# Designing an antibody against a bacterial transcriptional regulator

The target, a bacterial transcriptional regulator: MKKCSEQSLTDLGTRVRRARLAKGYSQDDFAERCGLHRTYIGSIERGERNFTVLNLIKIAKALDTSVGDLFGDKTSSDQE

The starting antibody Fv, numbered sequentially along each chain: VH: EVQLQQSGAELVRPGALVKLSCKASGFNISDYVIHWVKQRPEQGLELIGWIYQGYGLEIYDPKFQDKASITADTSSNTAYLQLSSLTSEDTAVYYCARLDDDDRLYWGQGTTLTVSS VL: DIKMTQSPSSMSASLGESVTITCKASRDIDNYLSWYQQKPWKSPKTLIYYADNLADGVPSRFSGSGSGQDYSLTISSLESDDTATYYCLQLGNILVTFGSGTKLELK

Modelled complex:
Amino acid sequence: MKKCSEQSLTDLGTRVRRARLAKGYSQDDFAERCGLHRTYIGSIERGERNFTVLNLIKIAKALDTSVGDLFGDKTSSDQE
Amino acid sequence: EVQLQQSGAELVRPGALVKLSCKASGFNISDYVIHWVKQRPEQGLELIGWIYQGYGLEIYDPKFQDKASITADTSSNTAYLQLSSLTSEDTAVYYCARLDDDDRLYWGQGTTLTVSS
Amino acid sequence: DIKMTQSPSSMSASLGESVTITCKASRDIDNYLSWYQQKPWKSPKTLIYYADNLADGVPSRFSGSGSGQDYSLTISSLESDDTATYYCLQLGNILVTFGSGTKLELK
């Protein structure tokens, strides 16, 4: 049984970290690209802090990545 | 002038599917997050989900994951809410709302949906 | 999800009085809280955003305060036009949630 958006949100920090590392960015470099504080990025990646909608969008833009890389279930839908 | 113009009232039967629209004026819908919100008198205001069409990002409240589908069309500058397998619990007013850069919502006028046998 | 507890659910007050409506979040929401006014058959109208910023065109007798988990809307010098339902909204995470509303009636 699959949880909906809550399960995706729980995994979001891990996916952000994975995507950042795939780009070769340090947390400091990534924070600068997002226009966010480096401690905020660390907290997000560890799942210790919630995203606002606007901050989520800043992170997604800095990763220049498809929705699927951050939200696996959505990528399957969008690719069709 | 910023406007969100929603489609007119709908009267539909149980089990049907409906698609509600929210046309943006004064801004490009792809540049902003559009929320969809359900309001029933006894249940108050509930988030359905939101879309940021510019990045193809859609997020749903878990209660609505299997009920709702949110889309947007840049060429018509319109967001859509599709509701499936309608029941009397879906009778409500549905709002679209734009999230502004300072984390506040600008609301459309609402669409009344009545599900009646 | 962040649960919002709004009180009171309804109130009656006289012209010229001051009233206060409260919202408590189940978690710290870092001042990402807005207050909305809704009149019958109308969409919500923004009064306050980011806890204490007055929206354009809103009279200064409306004010917001609070931080962390505890927030308030105060309406001073009540006027008949203030008869409405008031909602708080938290935007501190990606799934926004609303308070249950406060129905304000003038005597």

All structures here are computed, and calculation rather than experiment decides whether a change strengthens, weakens or maintains binding.

## Light-chain CDR-L3 and heavy-chain CDR-H2

What happens with light-chain N93G, which removes a CDR-L3 side chain?

Prediction: The change is expected to be harmless, but is not kept. Asparagine rests against target N50, whereas glycine only grazes target F51, T52 and V53. Light-chain I94 also loses target V53, so neither lost contact appears essential.

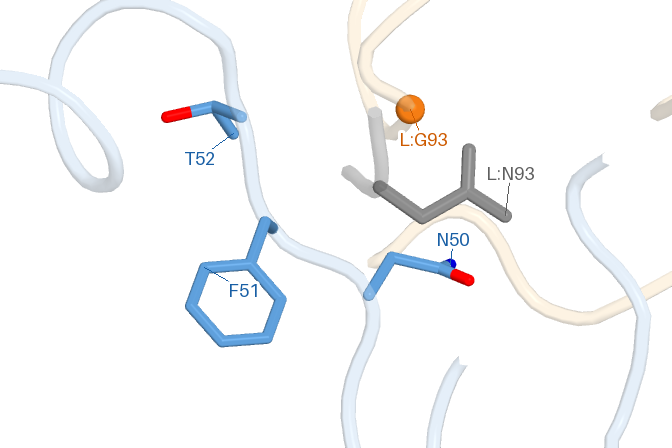
Light-chain N93G beside target N50, F51 and T52, with the old side chain gray, the new one orange and target residues blue. Only one of the repeated predictions is pictured each time, with dashes for its possible hydrogen bonds; the text follows the consensus of the predictions, so the two can differ.

What about two tyrosines, heavy-chain E58Y + light-chain I94Y?

Prediction: The pair is expected to bind about as well as the start, which stays. In CDR-L3, light-chain Y94 keeps the backbone hydrogen bond to target F51 and side-chain contacts with V53 and L56, trading L9 for L12 and F71. In CDR-H2, heavy-chain position 58 goes from no steady contact to brushing target E80. Their separate effects are unknown.

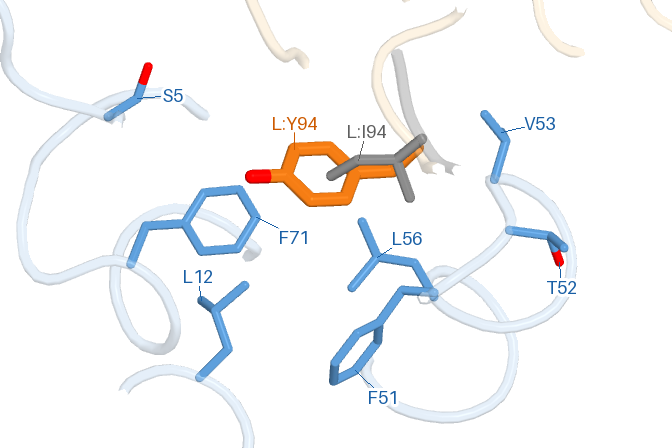
Light-chain I94Y among target L12, F51, V53, L56 and F71.

How does light-chain L95G, further along CDR-L3, fare?

Prediction: It is a much poorer predicted binder. Leucine lies against target L9, and the glycine variant cannot be placed reliably. Losing a hydrophobic contact, loosening the loop, or both may be responsible.

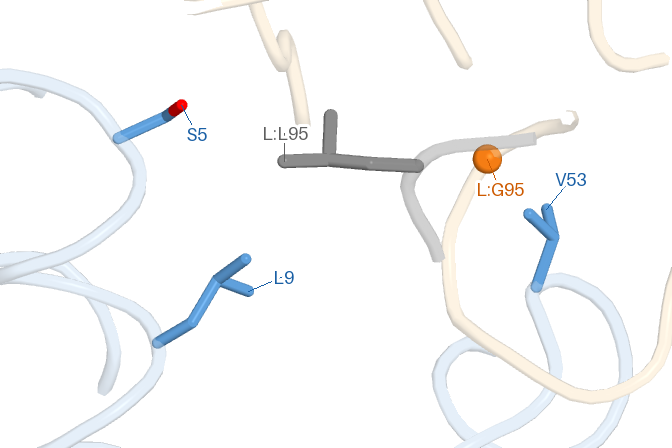
Light-chain L95G overlaid on the earlier pose, near target S5, L9 and V53.

And the reverse substitution in the same loop, light-chain G92L?

Prediction: This is expected to hurt. Glycine skims target N50, F51 and T52, while leucine leaves the pose uncertain. A bulky, branched side chain may not fit so near the target's loop.

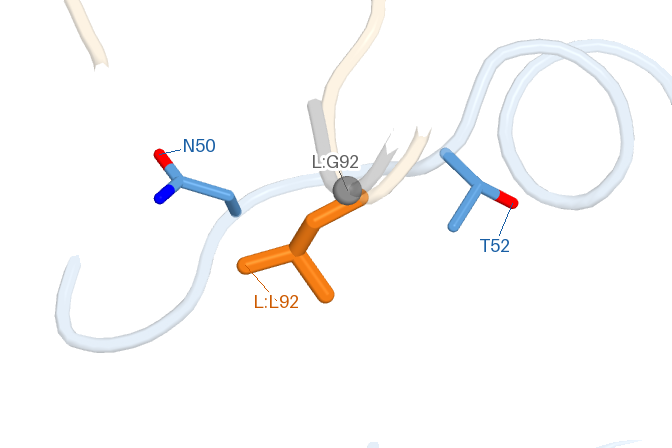
Light-chain G92L overlaid on the earlier pose, near target N50 and T52.

## CDR-H2, CDR-H3 and the light-chain loops

What follows from heavy-chain L57F + light-chain D30E?

Prediction: The pair is predicted to bind better and becomes the best design so far. In CDR-H2, heavy-chain L57 touches target V67 and F71; the broader phenylalanine meets I57, A60, S66 and V67. In CDR-L1, light-chain D30 hardly reaches target R49, but glutamate, one carbon longer, forms a salt bridge with it. Either change, or both, could supply the gain.

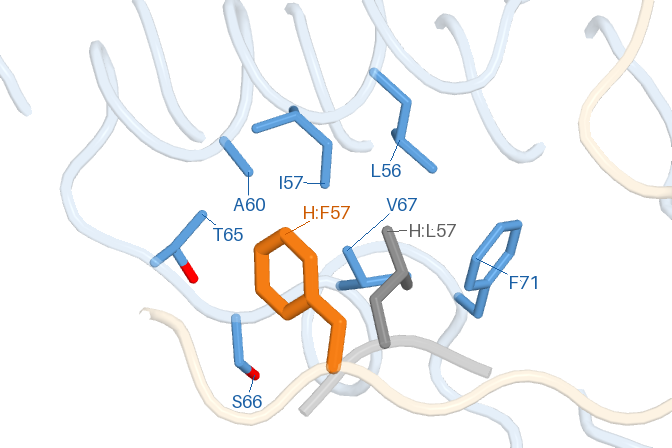
Heavy-chain L57F among target I57, A60, S66, V67 and F71.

With both carried forward, what does heavy-chain L99Y + light-chain Y32T do?

Prediction: The result is far inferior by the score. Heavy-chain L99 in CDR-H3 sits against the hydrophobic target residues V53 and L54, and light-chain Y32 in CDR-L1 covers target T52. The variant has no dependable pose, so crowding at the former and lost coverage at the latter are only possibilities.

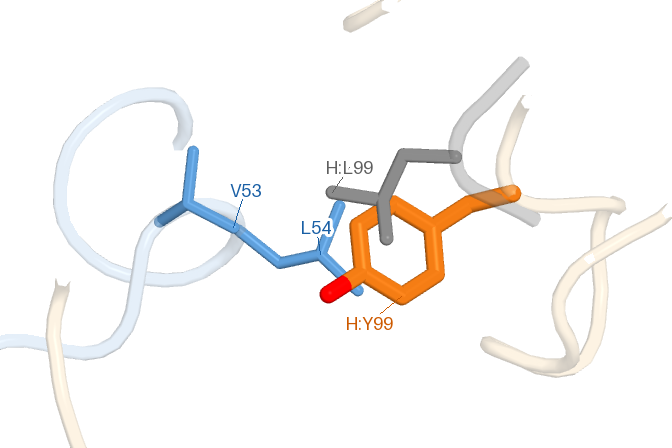
Heavy-chain L99Y near target V53 and L54.

How does a ring in CDR-L3, light-chain N93Y, compare?

Prediction: It is predicted to be harmful. Tyrosine touches target N50 just as asparagine does. Light-chain I94 loses target V53, but that also happens with the harmless glycine, so the contacts do not explain the decline. The ring may simply be too bulky.

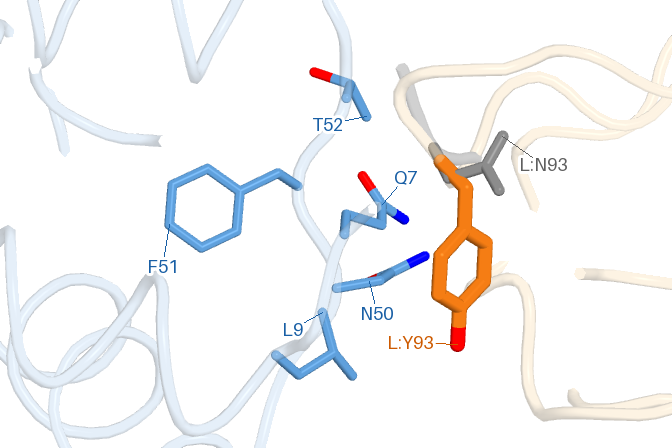
Light-chain N93Y near target Q7, L9, N50, F51 and T52.

What about two small hydroxyl side chains, heavy-chain Y55T + light-chain N93S?

Prediction: Binding is expected to hold steady, and neither change is kept. In CDR-H2, heavy-chain position 55 swaps contact with target K61 for S66. Light-chain S93 retains target N50, while light-chain I94 again loses target V53. Small residues seem acceptable at light-chain position 93.

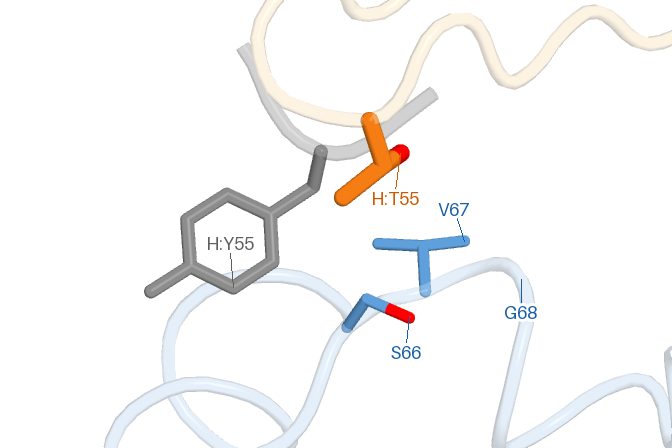
Heavy-chain Y55T near target S66, V67 and G68, with the old binder overlaid on the new pose.

## Light-chain CDR-L1

What is the effect of light-chain Y32L?

Prediction: The variant is predicted to bind worse. Tyrosine lies against target T52, but leucine yields no trustworthy pose. Hydrophobic character alone apparently cannot replace the ring.

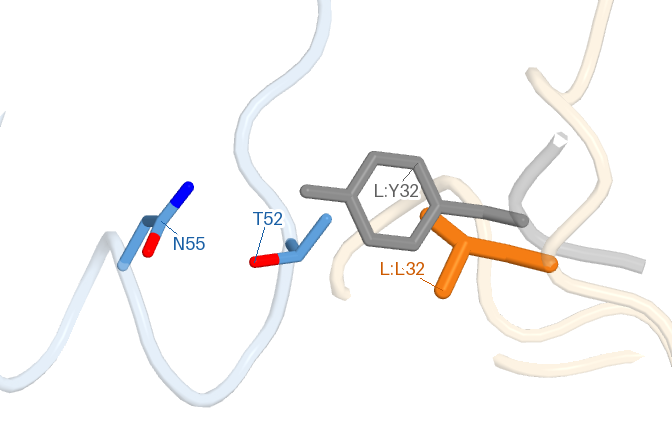
Light-chain Y32L near target T52 and N55.

And a charge at that position, light-chain Y32E?

Prediction: This is also a poorer predicted binder, although glutamate still touches target T52. With threonine, leucine and glutamate all appearing in inferior designs, tyrosine's broad, flat surface may matter more than contact alone.

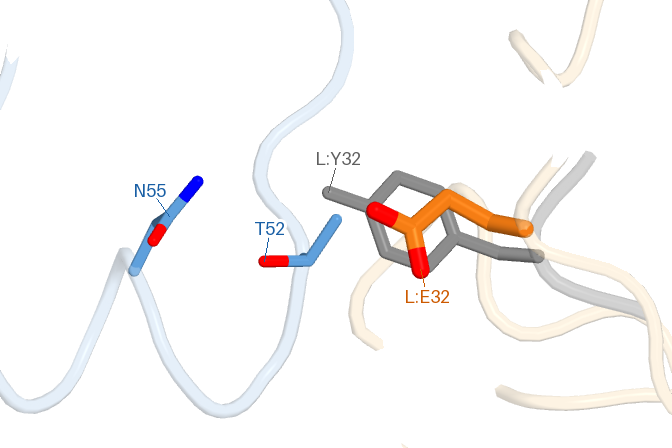
Light-chain Y32E near target T52 and N55.

What does lengthening an acidic side chain, light-chain D28E, do?

Prediction: No real difference in binding is expected, and aspartate stays. Both residues only graze target N50. Unlike at light-chain position 30, the extra length finds no charged partner.

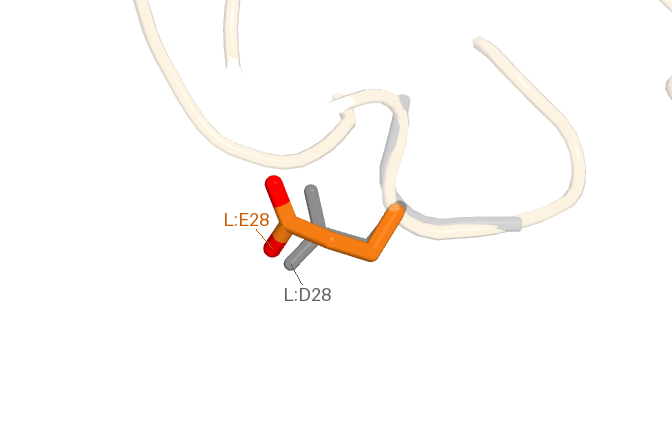
Light-chain D28E, with no target residue close enough to be drawn.

## Heavy-chain CDR-H2 and CDR-H3

How does heavy-chain Y52S in CDR-H2 fare?

Prediction: The change is expected to hurt. Tyrosine contacts target I57 and K61 and hydrogen-bonds to the lysine. Serine keeps a hydroxyl but is short, and only brushes target I57. Heavy-chain Y55 picks up contact with that isoleucine, apparently without making up the loss.

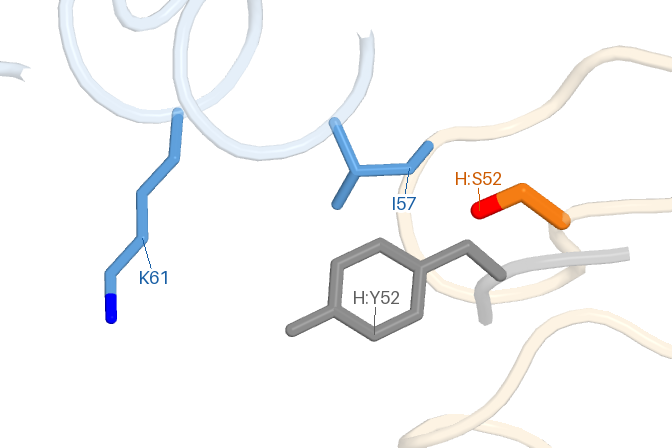
Heavy-chain Y52S near target I57 and K61.

What happens with heavy-chain D103Y in CDR-H3?

Prediction: It is a better predicted binder and becomes the best design so far. Aspartate places a charge against the hydrophobic target L54. Tyrosine keeps that contact, extends to target T52 and hydrogen-bonds to it. A ring with a polar tip plausibly suits this mixed surface.

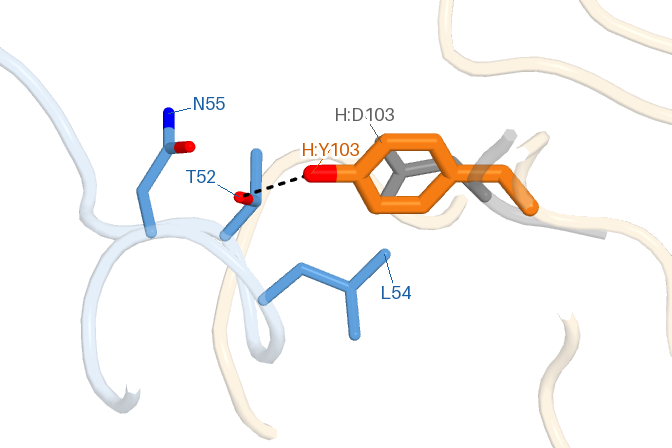
Heavy-chain D103Y beside target T52, L54 and N55.

## CDR-L3 and CDR-H3

With heavy-chain Y103 in place, what does light-chain G92A do?

Prediction: It is predicted to be harmless, and glycine stays. Alanine turns glancing contacts into firmer contact with target N50 and a backbone hydrogen bond to target T52. Light-chain D28 gains a hydrogen bond to target N50, while light-chain N93 loses touch with it. There seems to be room for a methyl group, though not for leucine.

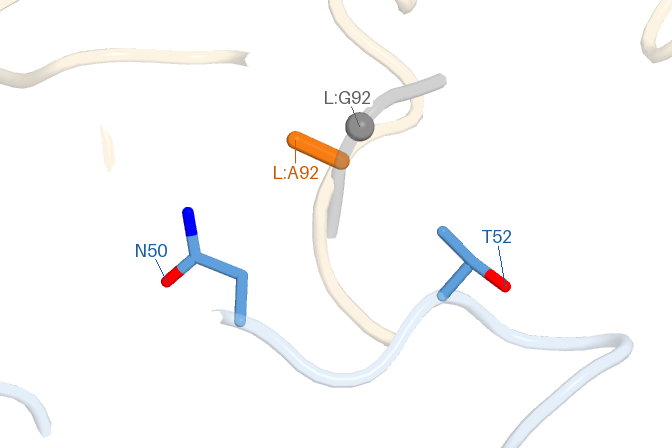
Light-chain G92A beside target N50 and T52.

What about light-chain I94Y alone in this design?

Prediction: It is predicted to be helpful and becomes the best design so far. Like isoleucine, tyrosine touches target V53, L56 and F71 and keeps the backbone hydrogen bond to F51. It also reaches target E6 and L12 and hydrogen-bonds to the Q7 backbone. Elsewhere, heavy-chain Y55 gains hydrogen bonds to the backbone of target A60 and T65, heavy-chain P62 meets target E6, and light-chain N93 loses target N50.

The added reach may explain the gain. The same change makes no net difference earlier, beside heavy-chain E58Y, so either that partner masks a benefit or the benefit depends on the changes kept since.

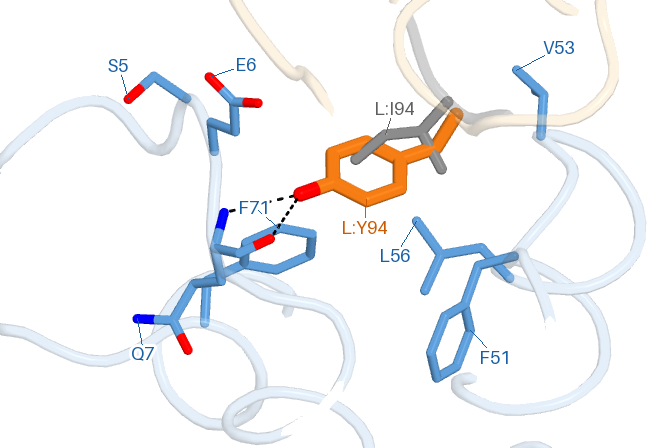
Light-chain I94Y among target E6, Q7, F51, V53, L56 and F71.

How does removing a CDR-H3 charge with heavy-chain D100T compare?

Prediction: Expected binding is about the same, so the change is not kept. Aspartate and threonine both just skim target L54, which suggests this side chain contributes little.

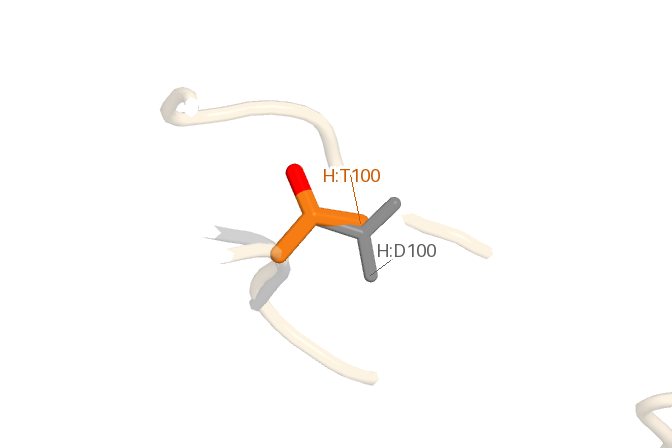
Heavy-chain D100T, with no target residue close enough to be drawn.

What does a larger ring, heavy-chain Y103W, do?

Prediction: The variant is predicted to bind far worse. Tryptophan still touches target T52 and L54 but loses the hydrogen bond to T52, and light-chain E30 no longer lies against target R49. Aspartate also lacks that hydrogen bond, so the bulk of tryptophan may add to the damage.

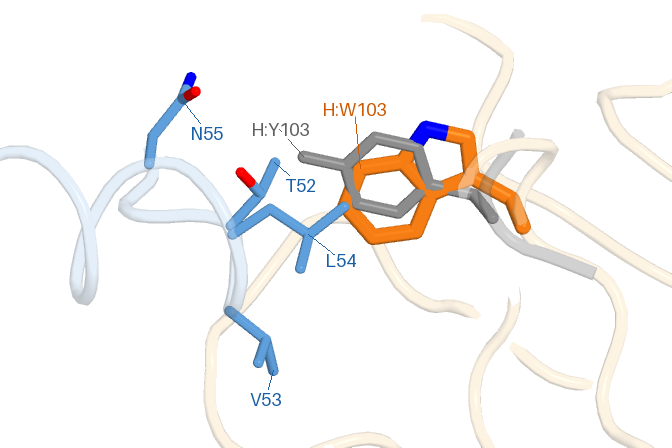
Heavy-chain Y103W beside target T52, V53, L54 and N55.

## What the target wants

The overall best design carries heavy-chain L57F + D103Y and light-chain D30E + I94Y. It is predicted to bind far better than the start, with a confidently modelled interface.

Its sequence: VH: EVQLQQSGAELVRPGALVKLSCKASGFNISDYVIHWVKQRPEQGLELIGWIYQGYGFEIYDPKFQDKASITADTSSNTAYLQLSSLTSEDTAVYYCARLDDDYRLYWGQGTTLTVSS VL: DIKMTQSPSSMSASLGESVTITCKASRDIENYLSWYQQKPWKSPKTLIYYADNLADGVPSRFSGSGSGQDYSLTISSLESDDTATYYCLQLGNYLVTFGSGTKLELK

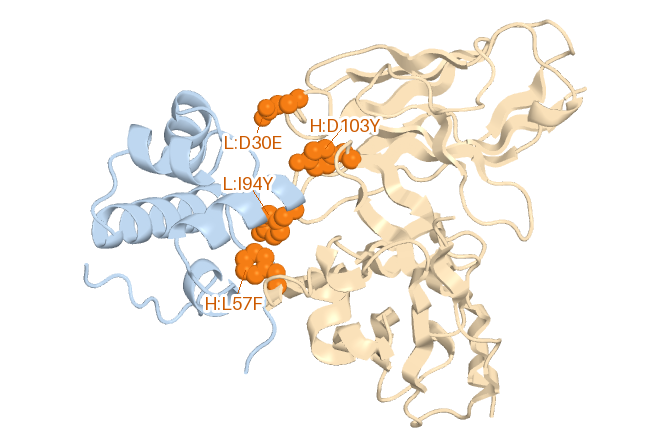
The final complex, with the target pale blue, the binder pale orange and side chains that differ from the start as orange spheres.

The predictions favor hydrophobic and aromatic cover over the target's helical surface at V53, L54, L56, I57, V67 and F71. Heavy-chain V33, W50, F57, I59 and L99 and light-chain Y94 provide it, although V33, W50 and I59 are untested.

They favor tyrosine where that surface meets polar groups: heavy-chain Y52 at target K61, heavy-chain Y103 and light-chain Y32 at target T52, and light-chain Y94 at the target Q7 backbone. Light-chain L95 is worth keeping. Light-chain E30 supplies an acid long enough to reach target R49, though its benefit is never separated from that of heavy-chain F57.

Light-chain positions 92 and 93 suit small residues, while light-chain 28 and heavy-chain 100 tolerate the modest changes tried. The predictions argue against leucine at light-chain 92, tyrosine at light-chain 93, glycine at light-chain 95, tryptophan at heavy-chain 103, and giving up the ring at heavy-chain 52 or light-chain 32.